Designing a nanobody against a Bacteroidota phage protein

The target is a phage protein from Bacteroidota, and the sequence used here may be just one domain of it. The binding site lies mostly on helices and mixes hydrophobic and aromatic side chains with polar and charged ones.

Target sequence: MKSNTKIKLEDAINNAEHYIEQMLLMDDKKLSKHLILFRIQMEMAYKQKNFEAYELLYEYEKQVFTAIIRKDKTLMSMKGKGD

Starting nanobody: QVQLQESGGGLVQAGGSLRLSCAASERIPDDYAVGWFRQAPGREREFLAQITWELGLIYYAESVKDRTTISRDNAKNTVYLEMNNLNADDTGIYFCAASRSWVTDSASNYDYWGQGTQVTVSS

Predicted starting complex, target first:
């Protein structure tokens, strides 16, 4: 089991832009729901001592935060123009 | 209650490919994942792959990752499994199953199961 998580992490990283683009299509309510779901799934994995799953879920959660940052960057650019 | 139905099994030649479908009777909830398992006679049920429903996050078993693809079509309420380069050891009953636990290869974490579809690989 030990090497499975590392290989799957590479797949998650290599596909990150695809997943982030799907997240950018979500409204803020749905994106927030996904943050909550990842936190729940990571807590479950941690309690089960499934640390390989935890690491993979953490990578996907980082992709959600990346999507949030991209949305906020767009919003902050619009606010900066409203002088 | 979600009901799952596998299809696409049958006889396949060694070196060939299988393409299975798992159709759900109702919309799969956003927080669910769908996995594929298989069981050869006299053996334990073996995890193959999982995909989460909403985002399509994928988790493969190491033993099959290089020749297996899982995908889903949210509009058709369906999950697919494709496996290439089949050999006799791939013969068995293939099951789809649904779980609220993501990234899990434990059959005990899956709450809903299909009836299974037989895949037989001939030499």
């Amino acid at each position: 089991m030990k090497s499975n998580t590392k290989i799957k992490l590479e797949d998650a990283i290599n596909n990150a832009e695809h997943y982030i683009e799907q997240m950018l299509l979500m409204d803020d309510k749905k994106l927030s729901k996904h943050l909550i779901l990842f936190r729940i799934q990571m807590e479950m994995a941690y309690k089960q001592k499934n640390f390989e799953a935890y690491e993979l879920l953490y990578e996907y959660e980082k992709q959600v935060f990346t999507a949030i940052i991209r949305k906020d960057k767009t919003l902050m650019s619009m606010k900066g123009k409203g002088d | 209650q979600v009901q799952l139905q596998e299809s696409g099994g049958g006889l396949v030649q060694a070196g060939g490919s299988l393409r299975l479908s798992c159709a759900a009777s109702e919309r799969i909830p956003d927080d669910y994942a769908v996995g594929w398992f298989r069981q050869a006679p006299g053996r334990e049920r073996e995890f193959l792959a999982q995909i989460t429903w909403e985002l399509g996050l994928i988790y493969y078993a190491e033993s099959v990752k290089d020749r297996t693809t899982i995908s889903r079509d949210n509009a058709k309420n369906t999950v697919y499994l494709e496996m290439n380069n089949l050999n006799a050891d791939d013969t068995g009953i293939y099951f789809c199953a649904a779980s609220r636990s993501w990234v899990t290869d434990s059959a005990s974490n899956y709450d809903y199961w299909g009836q299974g579809t037989q895949v037989t690989v001939s030499s």

None of these binders has been made or assayed, so every structure and every effect on binding is a prediction. Residues are numbered sequentially along each chain, not by an antibody scheme. Each mutant is built from and compared with the parent sequence, meaning the best design so far. Replacements are always in the binder.

1. Q: Are Leu55 to Phe and Ser101 to Asp, taken together, beneficial, detrimental or neutral? A: Detrimental, by the prediction. In the parent sequence, the binder's Leu55 in CDR2 rests against target Met26, His34 and Phe38, while its Ser101 in CDR3 only grazes target Gln41 and Met44. The mutant cannot be placed reliably on the target, so its contacts are unknown. A rigid ring may fit poorly where leucine sat, or the new charge may be unwelcome, but the two effects cannot be separated. Neither replacement is kept.

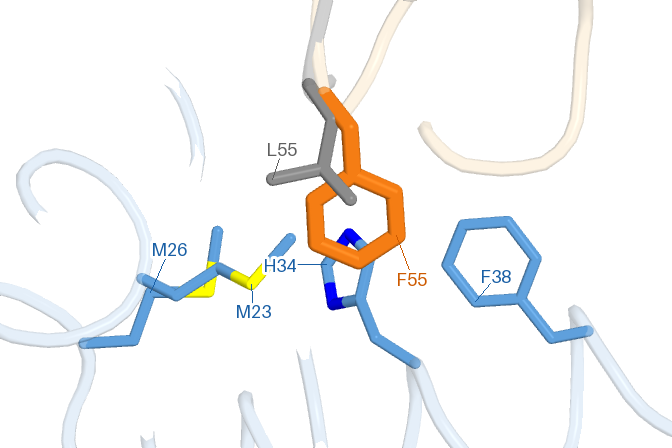
Leu55 to Phe, overlaid on the parent's pose near target Met23, Met26, His34 and Phe38, with the old side chain in gray, the new one in orange and target residues in blue. In every panel, a dashed line is a polar contact in that particular model; the text follows the consensus of the predictions, so the two can differ.

2. Q: Does Leu55 to Arg do anything to binding at all? A: Yes, it is predicted to weaken it greatly. Again the model finds no trustworthy arrangement for the complex, and this time a single replacement is responsible. Leucine suits the largely nonpolar patch of target Met26, His34 and Phe38, whereas arginine would bring a long, charged side chain that is costly to take out of water. The patch probably favors a compact hydrophobic residue, and Leu55 stays.

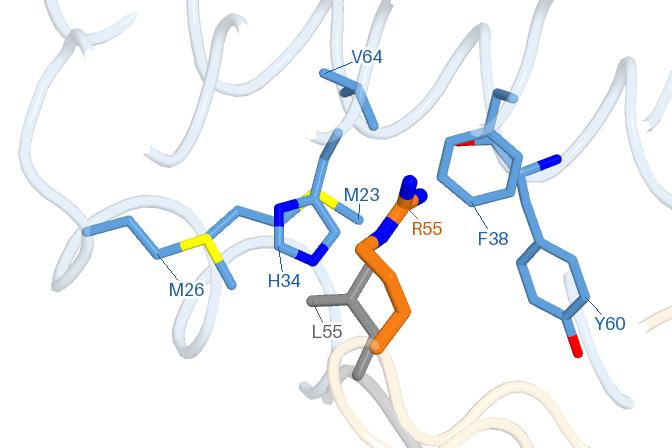
Leu55 to Arg, overlaid on the parent's pose among target Met23, Met26, His34, Phe38, Tyr60 and Val64.

3. Q: Does Arg100 to Gly weaken binding? A: No, predicted binding looks unaffected. This CDR3 residue hydrogen-bonds to target Gln41 through its backbone, and glycine makes the same bond. The arginine side chain therefore seems to add little at the interface. With nothing gained, the parent sequence stands.

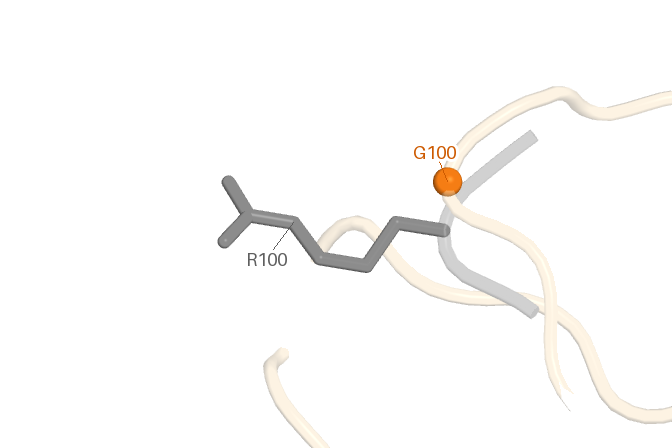
Arg100 to Gly, with no target residue near enough to be drawn.

4. Q: Is Val103 to Phe bad news for binding? A: No, good news: predicted binding rises. Valine at this CDR3 position lies against target Ala53, Leu56 and Leu57. Phenylalanine keeps those contacts, extends to target Tyr60 and shows a backbone hydrogen bond to target Asn50. The binder's Tyr59 also settles against target Leu56. The larger ring probably covers this hydrophobic surface more fully than valine can, and Phe103 joins the parent sequence.

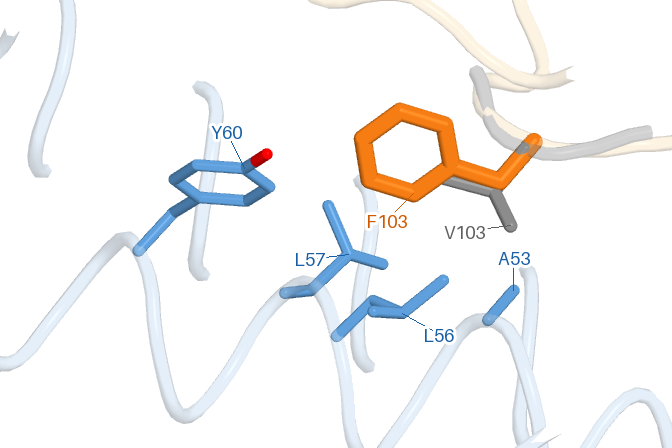
Val103 to Phe, beside target Ala53, Leu56, Leu57 and Tyr60.

5. Q: Which label fits Leu57 to Tyr: beneficial, detrimental or neutral? A: Neutral, in the model. The binder's Leu57, in CDR2, touches target Tyr19, Phe38 and Tyr60. Tyrosine holds on to Phe38 and Tyr60 but trades Tyr19 for His34. Elsewhere, binder Asp31 gains a backbone hydrogen bond to target Gln41 and binder Glu54 a salt bridge to target Lys33, while binder Tyr59 leaves target Leu56. The gains and losses appear to cancel, and leucine is retained.

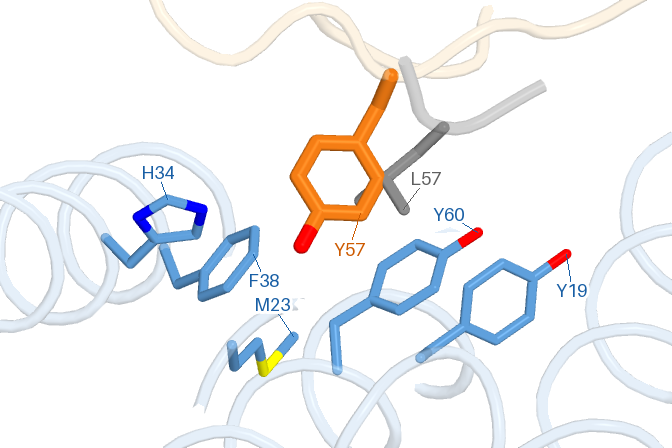
Leu57 to Tyr, among target Tyr19, Met23, His34, Phe38 and Tyr60.

6. Q: Do Tyr59 to Phe and Phe103 to Leu have any joint effect on binding? A: Yes, they are predicted to weaken it. The binder's Tyr59, in CDR2, lies along target Lys8, Glu52 and Leu56 and hydrogen-bonds to Glu52. Phenylalanine, lacking the hydroxyl, keeps only Lys8. Leucine at 103 still meets target Leu56 and Leu57 but gives up Ala53, Tyr60 and the backbone bond to Asn50. Either set of losses could explain the decline, and both replacements are dropped.

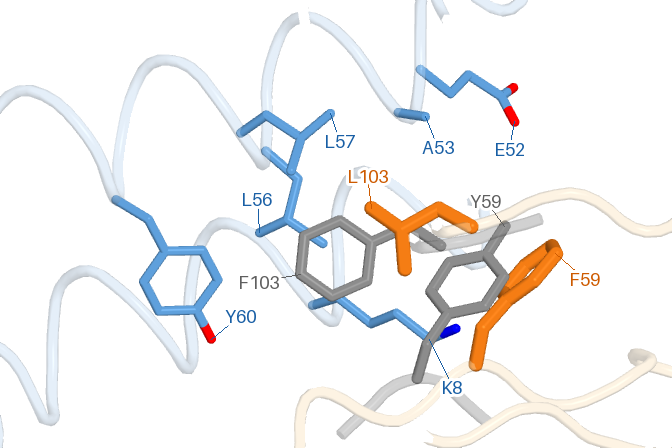
Phe103 to Leu and Tyr59 to Phe, with target Lys8, Glu52, Ala53, Leu56, Leu57 and Tyr60.

7. Q: Is binding weakened by Asp105 to Ser? A: No, the computed binding is much the same. Neither residue at this CDR3 position makes lasting contact with the target, so removing the charge has no evident interaction to disturb. The parent sequence keeps Asp105.

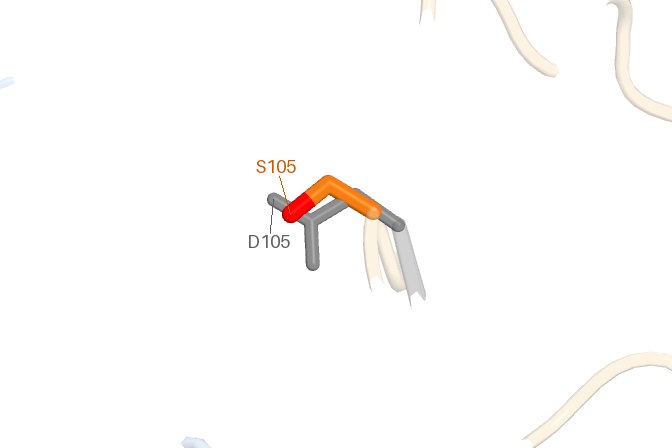
Asp105 to Ser, with no target residue within drawing range.

8. Q: Are Leu57 to Trp and Phe103 to Leu bad news for binding? A: Yes, predicted binding suffers badly. Tryptophan keeps the leucine's contacts with target Tyr19, Phe38 and Tyr60 and adds Met23. Leu103 touches target Ile7, Leu56, Leu57 and Tyr60 but loses Ala53 and the bond to Asn50, and binder Tyr59 parts from target Leu56. These changes do not readily explain so large a fall. Tryptophan may be too bulky here, but neither replacement is tried alone, and neither is carried forward.

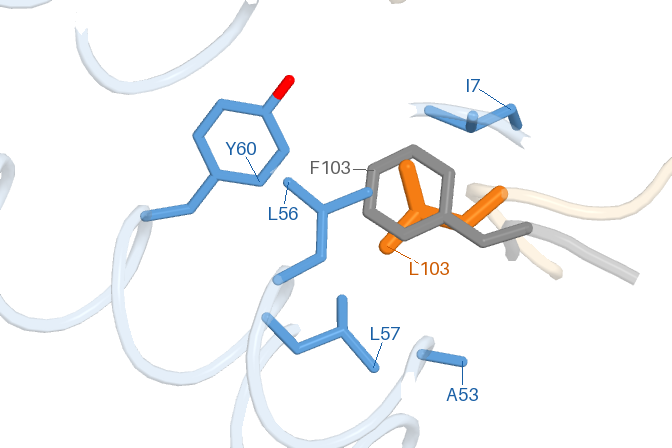
Phe103 to Leu, with target Ile7, Ala53, Leu56, Leu57 and Tyr60.

9. Q: Is the pairing of Glu54 to Ser with Trp102 to Asn beneficial, detrimental or neutral? A: It is predicted to be detrimental. The binder's Glu54, in CDR2, forms a salt bridge with target Lys30 and leans on His34, whereas serine merely brushes target His34 and Leu37. Its Trp102, in CDR3, covers target Leu37, Phe38 and Gln41, with a backbone bond to Gln41. Asparagine offers only a hydrogen bond to Gln41. Binder Arg100 also loses its bond to that glutamine, and binder Tyr59 its contact with target Leu56. Binder Asp30 and Leu55 pick up target Leu37, and Leu55 bonds through its backbone to target Tyr19, but this apparently cannot make up for losing a charge pair and a broad aromatic surface together. The parent sequence is unchanged.

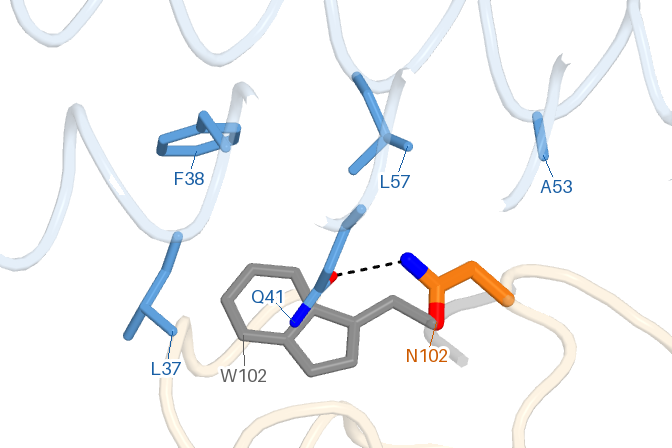
Trp102 to Asn, near target Leu37, Phe38, Gln41, Ala53 and Leu57.

10. Q: Does Ser101 to Ala make any difference to binding? A: Not really, it is neutral in the prediction. In the current parent sequence, the serine hydrogen-bonds to target Gln48. Alanine cannot make that side-chain bond and only skims target Gln41, Met44 and Gln48. The bond seems to be worth little, perhaps because water can stand in for it. This mutant is not adopted.

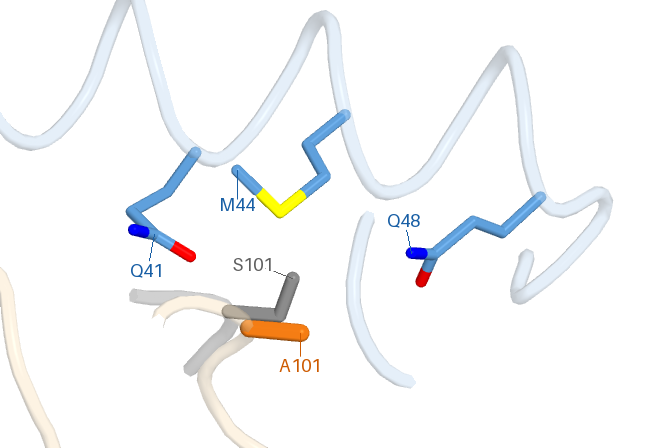
Ser101 to Ala, next to target Gln41, Met44 and Gln48.

11. Q: Does Asp30 to Ser weaken binding? A: No, the modelled binding holds about level. The aspartate, in CDR1, forms a salt bridge with target Lys33, while serine makes only glancing contact with target Lys33 and Leu37. Salt bridges exposed to water often contribute little, which may be the case here. Asp30 remains.

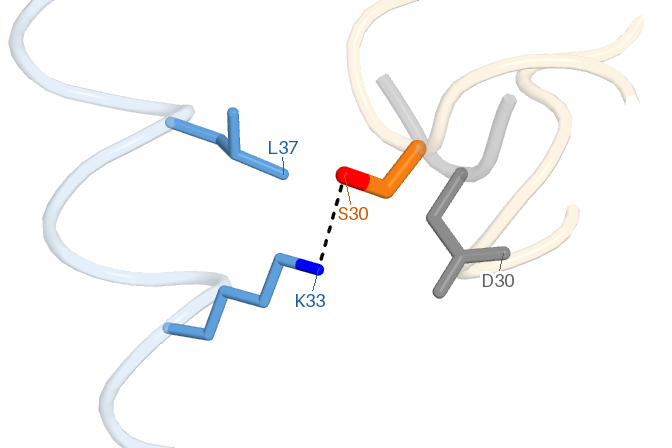
Asp30 to Ser, near target Lys33 and Leu37.

12. Q: Do Ile58 to Pro and Ser101 to Ala spell trouble for binding? A: No, binding is predicted to improve. The binder's Ile58, in CDR2, has no stable partner on the target, but proline sits against target Tyr19, and binder Leu55 now reaches target Met23. Ala101 again gives up the bond to target Gln48. Also lost are binder Asp30's salt bridge to target Lys33 and binder Trp102's contact with target Leu37. Because Ser101 to Ala is neutral alone on this same parent, proline is the likely source of the gain. Its ring suits an aromatic partner and may also steady the loop. Both replacements enter the parent sequence.

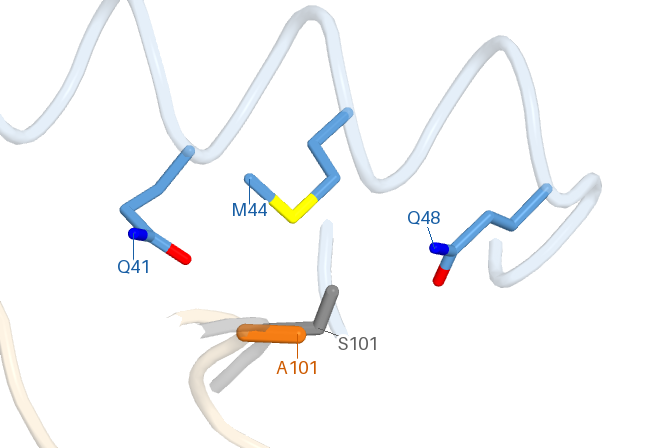
Ser101 to Ala, shown with target Gln41, Met44 and Gln48.

13. Q: Would you call Pro29 to Ser beneficial, detrimental or neutral? A: Neutral, as computed. This CDR1 position has no persistent contact with the target before or after the replacement, and the loop apparently does not depend on proline's stiffness. The parent sequence stays as it is.

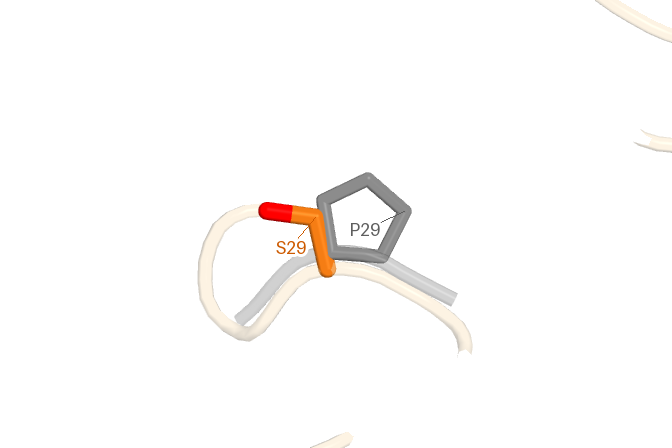
Pro29 to Ser, with no target residue close enough to appear.

14. Q: Does Ala107 to Pro affect binding at all? A: Yes, the prediction is that it weakens it. Neither alanine nor proline at this CDR3 position engages the target, so contacts do not explain the result. Proline restricts the backbone and removes an amide hydrogen, which might disturb the loop that presents the binder's Trp102 and Phe103. Alanine is kept.

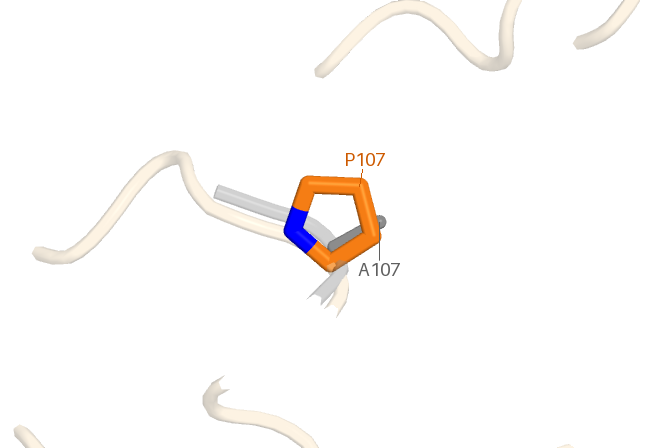
Ala107 to Pro, with no target residue near enough to show.

15. Q: Do Ala33 to Gly and Ala107 to Pro together weaken binding? A: Yes, in the model they do. Neither position, in CDR1 and CDR3 respectively, holds a contact with the target before or after. Binder Asp30 regains its salt bridge with target Lys33 and binder Tyr59 hydrogen-bonds to target Lys8, while binder Leu55 loses target Met26. Pro107 is already unfavorable alone and could account for the decline, with no sign that glycine rescues it. Both replacements are set aside.

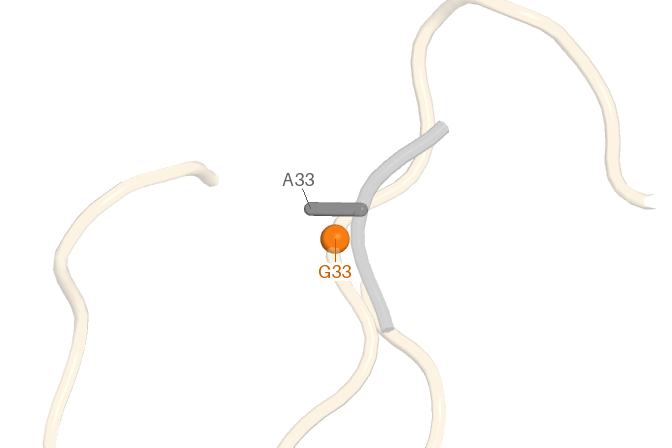
Ala33 to Gly, with no target residue in drawing range.

16. Q: Are Pro58 to Ile and Phe103 to Val bad news for binding? A: Yes, predicted binding drops sharply. With these starting residues restored, the nanobody shifts on the target. Ile58 loses target Tyr19 and only just reaches Lys8. Val103 loses target Tyr60 but keeps Ala53, Leu56, Leu57 and the backbone bond to Asn50, so that bond does not require phenylalanine. Binder Leu55 slips off target Met23 and Met26, binder Glu54 trades target His34 for Lys33 and Leu37, and binder Asp30 pairs with target Lys33 again. The lost hydrophobic and aromatic contacts are a plausible cause, and the parent sequence keeps Pro58 and Phe103.

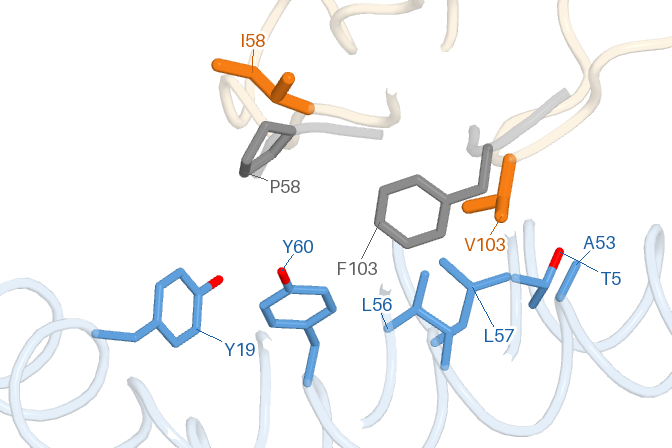
Phe103 to Val and Pro58 to Ile, with target Thr5, Tyr19, Ala53, Leu56, Leu57 and Tyr60.

The best design overall is mutant 12, which carries Ile58 to Pro, Ser101 to Ala and Val103 to Phe. It is predicted to bind far better than the starting nanobody, and its interface is modelled with confidence.

Final nanobody: QVQLQESGGGLVQAGGSLRLSCAASERIPDDYAVGWFRQAPGREREFLAQITWELGLPYYAESVKDRTTISRDNAKNTVYLEMNNLNADDTGIYFCAASRAWFTDSASNYDYWGQGTQVTVSS

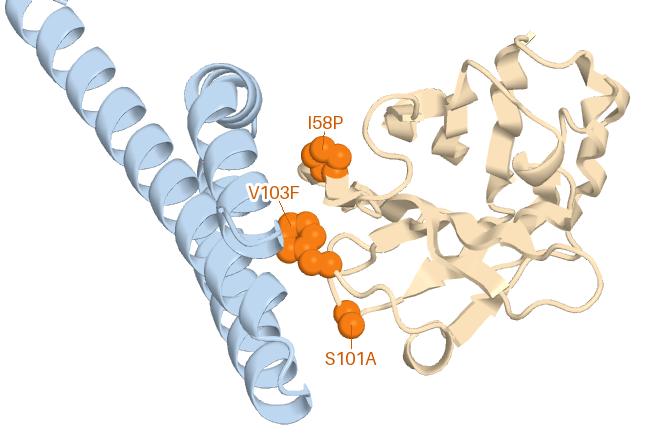
The whole final complex, with the target in pale blue, the binder in pale orange and the side chains that differ from the start as orange spheres.

For this target, the predictions favor well-fitted hydrophobic contacts from CDR2 and CDR3. The clearest preferences are for phenylalanine at binder position 103, spanning target Ala53, Leu56, Leu57 and Tyr60, and leucine at binder position 55, against target Met23, Met26, His34 and Phe38. Proline appears to suit binder position 58, beside target Tyr19, and position 57 accepts leucine or tyrosine against target Phe38 and Tyr60.

The models also support keeping binder Trp102 over target Phe38, Gln41 and Leu57, binder Glu54 paired with target Lys30, and binder Tyr59 bonded to target Glu52, although these are only ever changed alongside another residue. Binder positions 29, 30, 100, 101 and 105 each tolerate the small residue tried there alone. The binder's framework adds Glu62 against target Asn4 and a salt bridge from Lys65 to target Asp11, while binder Arg27 sits near the similarly positive target Lys30, but the value of these is unexplored.

The predictions argue against arginine at binder position 55 and proline at 107, even though the latter lies off the interface. On weaker evidence from paired replacements, they also discourage phenylalanine at 55, tryptophan at 57, aspartate at 101 and leucine at 103.